The target was oncomodulin, with the sequence: MSITDILSAEDIAAALQECQDPDTFEPQKFFQTSGLSKMSASQVKDIFRFIDNDQSGYLDGDELKYFLQKFQSDARELTESETKSLMDAADNDGDGKIGADEFQEMVHS

The starting binder was a nanobody, numbered sequentially along its chain: EVQLVESGGGLVQAGGSLRLFCAASGFTVRNSNISWLRQAPGKRREWVALINYDGDIFYADSVKDRFTISRDNAKNTVSLQMNSLKPEDTAIYFCARIVYERGGGLLYAKRYWGQGTQVTVSS

Backbone model:
């Protein structure tokens, strides 16, 4: 199963193009352009499971810098500032971990 | 100043219902992202439900079909109707406003929290 079974490859490409330069990634804009913000809670949870490569049930800061690469393997790494922005958007507890429910809240906010 | 005040918590038997309220001041709920979250003793605060600024509604799987979030723009409140309550629903329930602000060229989420209201579901 690939991420393009849920999201349009065309929308993914457009979202990545919008943030191709360092420090231009904005989580909410990426979710809008990629179509993820329009997906059901179940579909967003499926995307989360796909990007949670080690199946730990959460994403941490070490994994988040590779966020764009989950959608296209040759995409750039997030900068330290962008990684912090993404973590801050989802991390309700401040413990540096994003679970599936926190990911859903972020995507649809 | 921005304030959120939760109310409606209490003790209820399993299978029962409660309705929680989140009264907002200093902003309008109509154009706001409002979430309900809960925290049981010794656990992480977990997301429960969201009503976003467009009026779209989302629920965590654990509460889907049992809980209903709604917004009353005239009273400037958000409510959470909780049906078919279970002992695992026991927690302090918080409402939160999520605001995205730009700092240094990037967006950051700011969360404003109420003080919480206790819900206890006995078996």
């Amino acid at each position: 199963m690939s991420i393009t079974d849920i999201l349009s490859a065309e929308d993914i490409a457009a979202a990545l193009q919008e943030c191709q330069d360092p420090d231009t990634f904005e989580p909410q804009k990426f979710f809008q352009t990629s179509g993820l913000s329009k997906m059901s809670a179940s579909q967003v949870k499926d995307i989360f499971r796909f990007i949670d490569n080690d199946q730990s049930g959460y994403l941490d800061g070490d994994e988040l810098k590779y966020f764009l690469q989950k959608f296209q393997s040759d995409a750039r790494e997030l900068t330290e500032s962008e990684t912090k922005s993404l973590m801050d958007a989802a991390d309700n507890d401040g413990d540096g971990k994003i679970g599936a429910d926190e990911f859903q809240e972020m995507v649809h906010s | 100043e921005v304030q959120l005040v939760e109310s409606g918590g209490g003790l209820v038997q399993a299978g029962g219902s409660l309705r929680l309220f989140c009264a907002a001041s200093g902003f309008t709920v109509r154009n706001s992202n409002i979430s309900w979250l809960r925290q049981a003793p010794g656990k992480r605060r977990e997301w429960v439900a969201l009503i976003n600024y467009d009026g779209d509604i989302f629920y965590a799987d654990s509460v889907k079909d049992r809980f209903t979030i709604s917004r009353d723009n005239a009273k400037n409140t958000v409510s959470l109707q909780m049906n078919s309550l279970k002992p695992e629903d026991t927690a302090i329930y918080f409402c939160a406003r999520i605001v995205y602000e730009r700092g240094g060229g990037l967006l950051y989420a700011k969360r404003y929290w109420g003080q919480g209201t206790q819900v206890t579901v006995s078996s």

All complexes described here were modeled, and the binding outcomes are predictions drawn from them, not measurements.

The first variant combined R30S in the binder's CDR1 with L106I and L107Y in CDR3, and ranked about level with the starting design. Position 30 made no lasting contact in either form. I106 only grazed the target, where leucine had rested against target S81 and E82. Y107 kept leucine's contact with target E26 and its backbone hydrogen bond to S85, and also reached P27 and Q28. The starting sequence remained the working design.

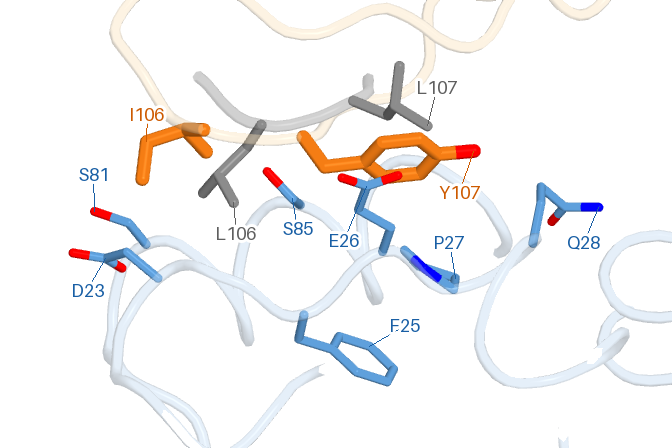
L107Y and L106I are shown with old side chains in gray and new ones in orange, near target E26, P27, Q28, S81 and S85 in blue. Each close-up shows one of several predicted models, with close polar atoms joined by dashes; the text counts only contacts that most of the models share.

Y100S, in CDR3, ranked worse. The tyrosine had lain against target Q28 and S109, and with serine the complex could not be modeled reliably. Serine was probably too short to span this surface.

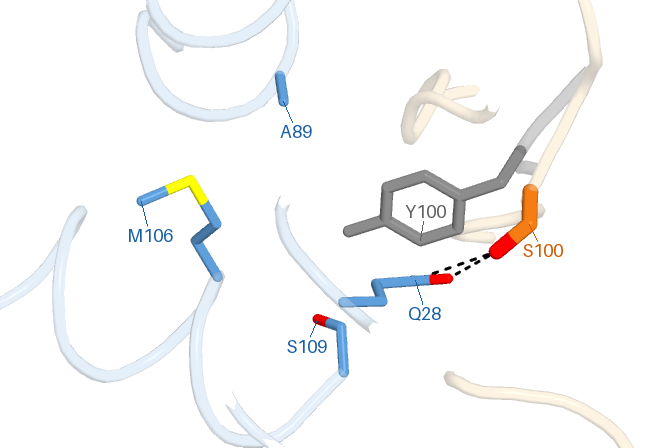
Y100S is shown with target Q28, A89, M106 and S109.

Pairing G103P with L107Y in CDR3 left the ranking essentially unchanged. Neither glycine nor proline at 103 engaged the target. Y107 added a contact with target P27, while binder L106 lost its contact with target S81.

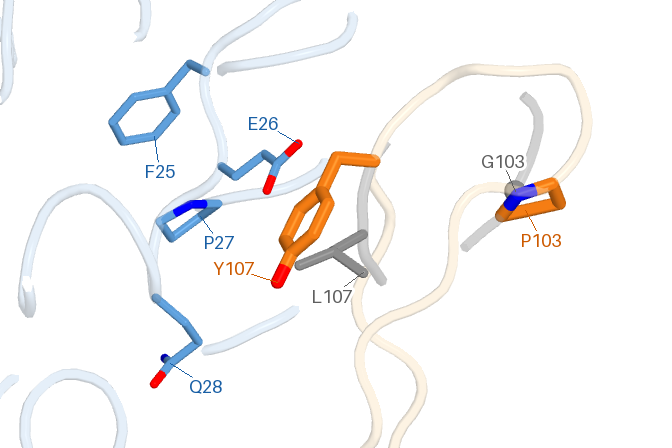
L107Y and G103P are shown with target F25, E26, P27 and Q28.

Y53E, in CDR2, gave a large predicted loss. Y53 had no persistent contact and the variant had no dependable binding geometry, so contacts did not explain the result. The added negative charge may have been repelled by this acidic target.

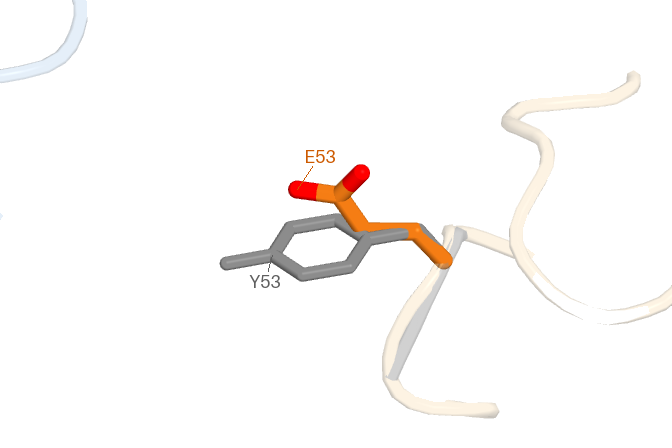
Y53E is overlaid on the working design's pose, with no target residue near enough to draw.

A variant carrying L50Y in CDR2 with I98D and L107R in CDR3 ranked far worse. The original residues had touched target H108, E105 and E26, respectively, and the new complex could not be placed with confidence. Aspartate beside target E105 was a plausible source of repulsion, although its effect was not isolated.

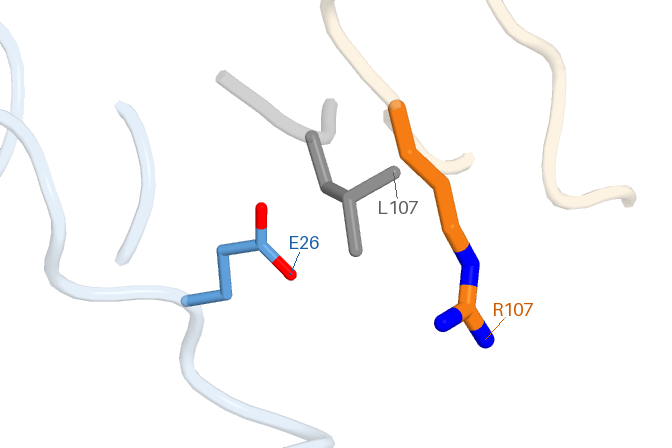
L107R is overlaid on the working design's pose beside target E26.

D54N in CDR2, together with L107Y, ranked better. Y107 spread across target E26, P27 and Q28 and kept the backbone bond to S85. Position 54 made no steady contact before or after, but its neighbor Y53 now met target S109. Removing a negative charge may have helped, since earlier variants containing L107Y had ranked level, but neither substitution was tested alone. Both entered the working design.

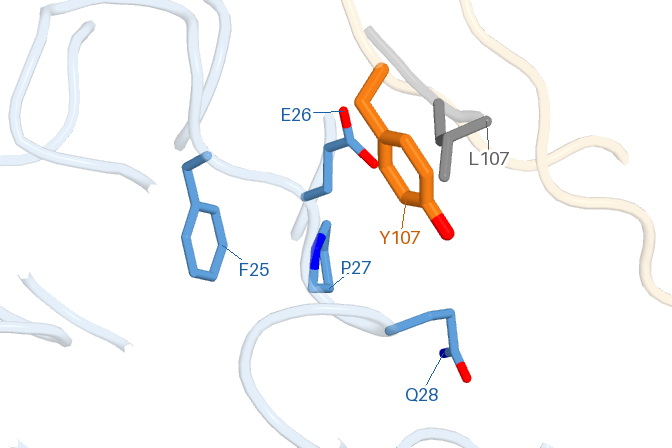
L107Y is shown against target F25, E26, P27 and Q28.

The CDR2 substitution F58Q was expected to reduce affinity. Glutamine still touched target H108, but binder Y53 and Y100 lost their packing against target S109, and binder I98 parted from target E105. Although Y100 gained target A89, the result suggested that an aromatic ring against the histidine seated this region better.

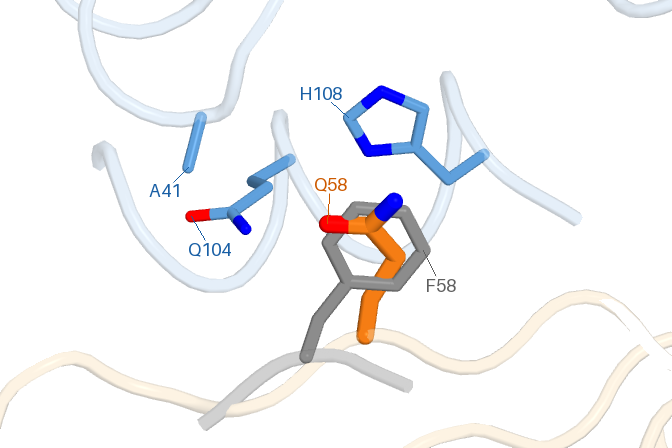
F58Q is shown with target A41, Q104 and H108.

Y53N with Y107F made little difference to the ranking. N53 gave up the contact with target S109, and F107 retained target E26 and S85 but not P27 or Q28. The lost contacts therefore appeared dispensable, and the working design stayed as it was.

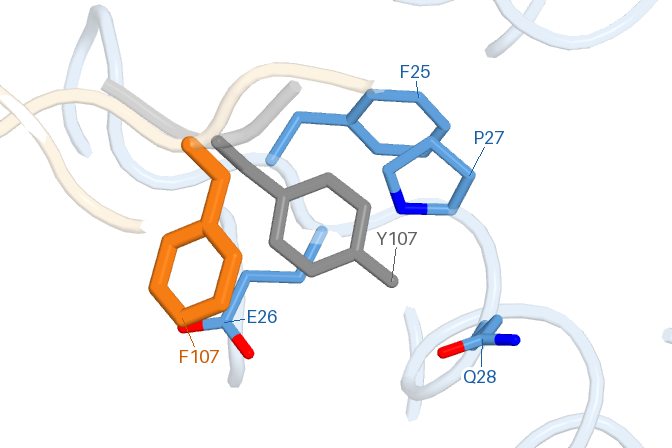
Y107F is shown beside target F25, E26, P27 and Q28.

A large predicted loss followed S35F in CDR1 combined with L50K in CDR2. S35 had hydrogen-bonded to target E105, and L50 had rested on target H108. No trustworthy arrangement emerged for the variant. Phenylalanine could not supply that hydrogen bond and lysine put a charge at a packing position, so either might have been responsible.

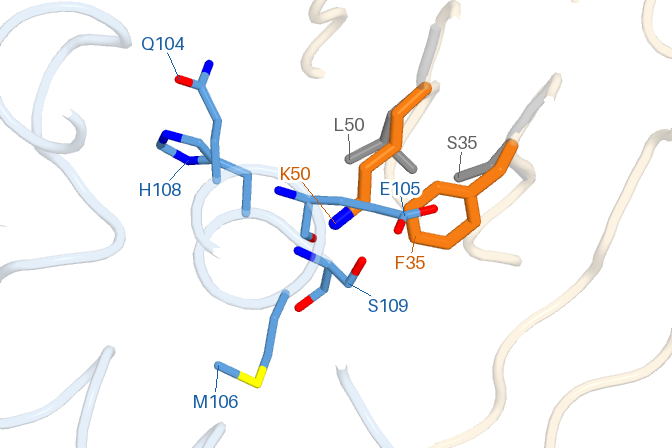
L50K and S35F are overlaid on the working design's pose near target Q104, E105, M106, H108 and S109.

R111L, in CDR3, ranked far worse. Arginine had formed hydrogen bonds to target N92 and the backbone of A89, plus a salt bridge to E105. Leucine's side chain could provide none of these, which probably explained why the model found no convincing complex.

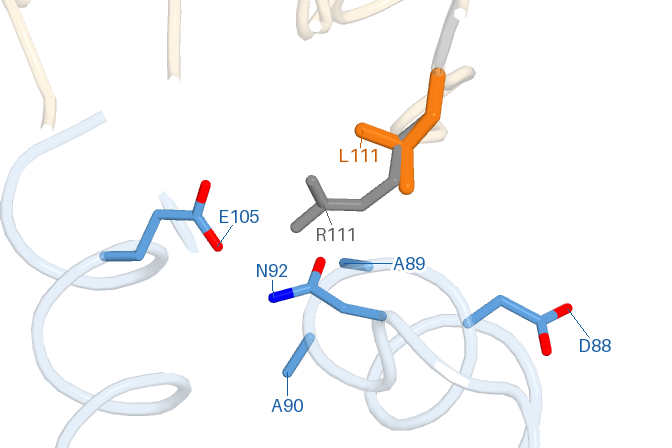
R111L is overlaid on the working design's pose among target D88, A89, A90, N92 and E105.

The CDR3 combination Y100W, R102S and Y107L was predicted to be roughly neutral. Tryptophan gave up tyrosine's hydrogen bond to target Q28, but covered P27, Q28, A89 and M106 and bonded to the backbone of S109. S102 lost the salt bridge to target E26, and L107 no longer reached target P27 or Q28. Gains and losses may have canceled, and the variant was not adopted.

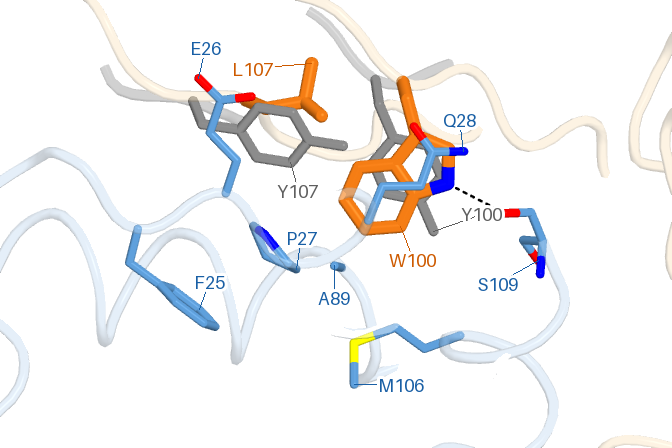
Y100W and Y107L are shown with target E26, P27, Q28, A89, M106 and S109.

On its own, L106I ranked about the same as the working design. Isoleucine kept the contact with target S81 and added D23, suggesting that either aliphatic shape could serve here.

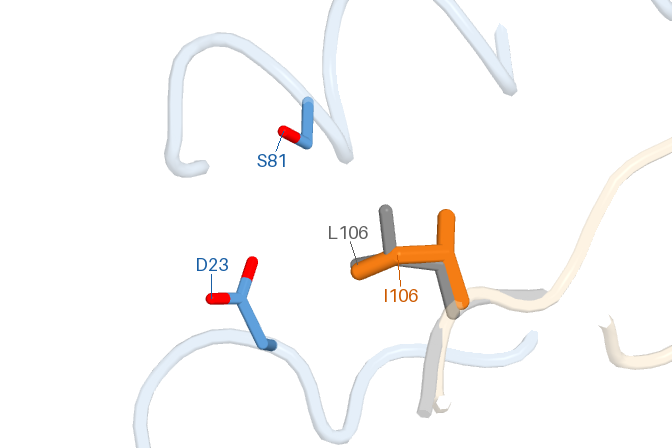
L106I is shown near target D23 and S81.

Y107R produced a predicted loss. Arginine kept the backbone bond to target S85 and lay against E26 without forming a salt bridge. Contacts with target P27 and Q28 disappeared, and those around S109 were rearranged. Because variants with phenylalanine or leucine had also lacked the P27 and Q28 contacts at this position without penalty, a preference for an uncharged, hydrophobic side chain seemed the likelier explanation.

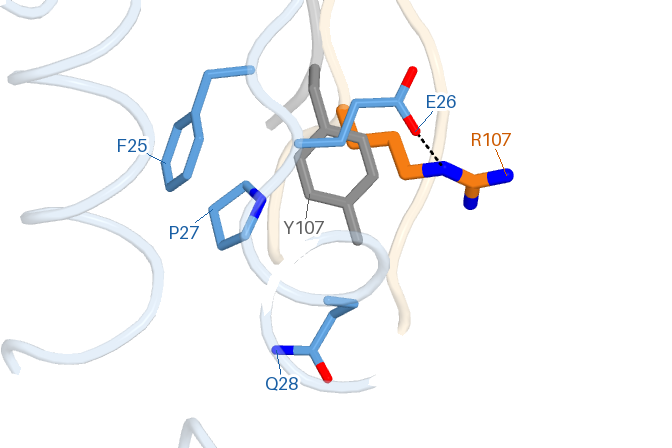
Y107R is shown with target F25, E26, P27 and Q28.

N33G in CDR1 with L106N in CDR3 ranked worse. Glycine removed the contact with target S109, and N106 only brushed target D23 and S81. Elsewhere, the salt bridge from binder D61 to target K45 was lost, as was the packing of I98 and Y100 on target E105 and S109. The cost could not be assigned to either substitution.

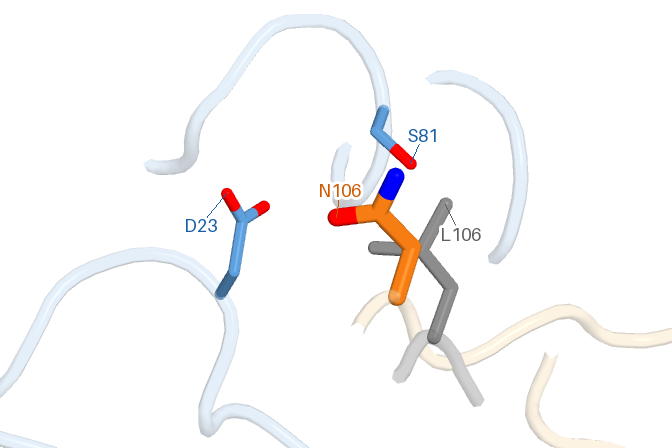
L106N is shown beside target D23 and S81.

I98K, in CDR3, was expected to enhance affinity. Isoleucine had simply rested against target E105, whereas lysine formed a salt bridge with it and a hydrogen bond to the backbone of target A89. Binder R111 gave up its own bridge to E105 and bonded to the backbone of target D88, while binder A109 traded packing on A89 for a backbone bond to D88. A flexible, positively charged donor apparently suited this oxygen-rich site, and K98 joined the working design.

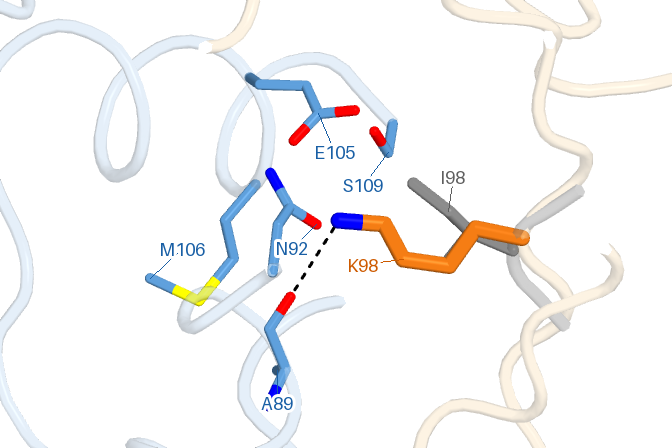
I98K is shown among target A89, N92, E105, M106 and S109.

Y53I combined with G103P ranked worse. I53 lost the contact with target S109, and position 103 remained unengaged. Binder A109 and R111 also lost a hydrogen bond and a salt bridge, respectively, to target D88. Earlier variants had tolerated both P103 and the loss of Y53, so the cause remained uncertain.

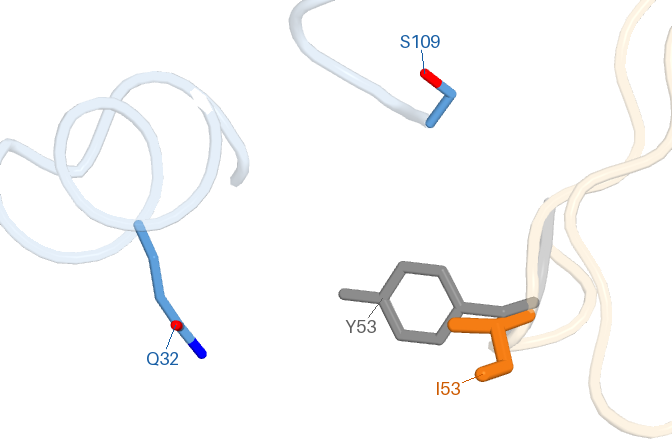
Y53I is shown with target Q32 and S109.

A predicted gain came from R30S in CDR1 with G104D and Y108R in CDR3. None of the new residues contacted the target steadily, and of the old ones only Y108 had skimmed it, at target D88. Binder K98 gained a hydrogen bond to target S109. Any benefit was presumably indirect, perhaps through loop shape, and all three substitutions were carried forward.

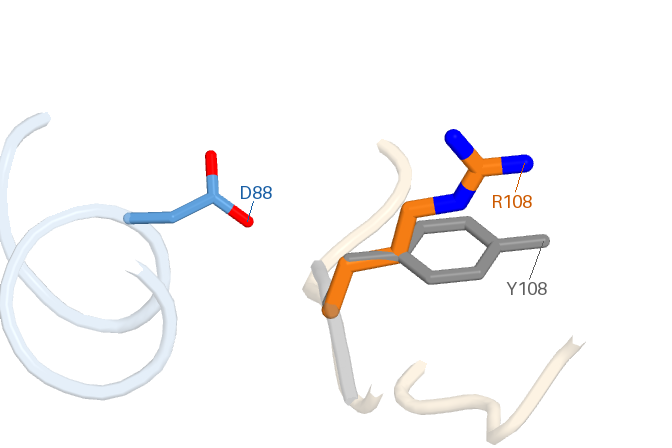
Y108R is shown near target D88.

The CDR3 variant K98I, G103L and L106I ranked far worse. Isoleucine at 98 still touched target E105 but lost the salt bridge and the hydrogen bonds to A89 and S109. Binder Y100 also lost packing on target A89 and a bond to S109. Contacts at 103 and 106 were unchanged. Given the earlier result for I98K alone, losing the lysine was the most likely cause.

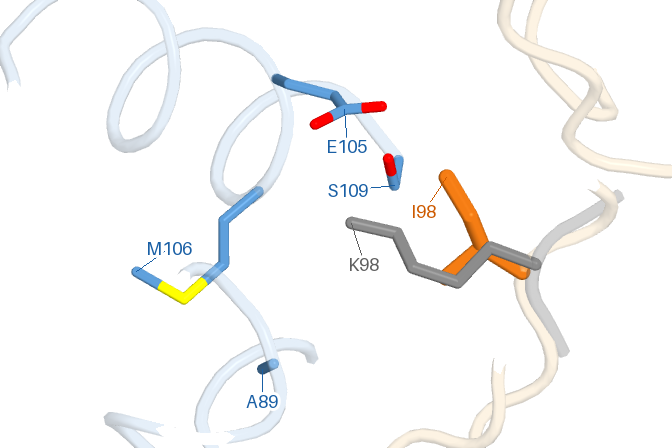
K98I is shown with target A89, E105, M106 and S109.

The best design carried R30S, D54N, I98K, G104D, L107Y and Y108R. It ranked far better than the start and had a confidently predicted interface. Its sequence was: EVQLVESGGGLVQAGGSLRLFCAASGFTVSNSNISWLRQAPGKRREWVALINYNGDIFYADSVKDRFTISRDNAKNTVSLQMNSLKPEDTAIYFCARKVYERGDGLYRAKRYWGQGTQVTVSS

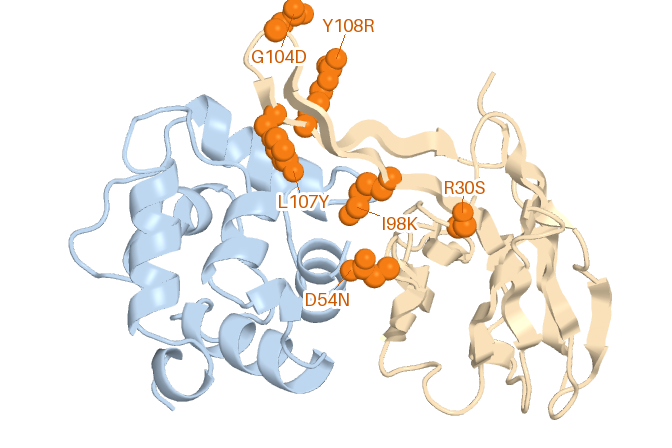
The whole final complex is shown with the target in pale blue, the binder in pale orange and the side chains that differ from the start as orange spheres.

Overall, the predictions favored positively charged hydrogen-bond donors at binder positions 98 and 111, with lysine facing target E105 and arginine reaching target N92 and the backbone of D88 and A89. They also favored aromatic residues at 58, against target H108, and at 100, between target Q28 and S109, along with an uncharged packing residue such as tyrosine at 107, beside target E26. Binder N33, S35 and L50 appeared worth keeping along the target's C-terminal stretch, although they were changed only in combinations. The framework supplied further modeled contacts that were never varied, notably R44 with target D93, D95 and E102, and W47 with target D101, Q104 and E105.

The predictions disfavored aliphatic residues at 98 and 111, serine at 100, glutamine at 58, glutamate at 53 and arginine at 107. Even on this acidic target, added positive charge was not enough: it was predicted to help most clearly where the side chain could form a salt bridge and hydrogen bonds.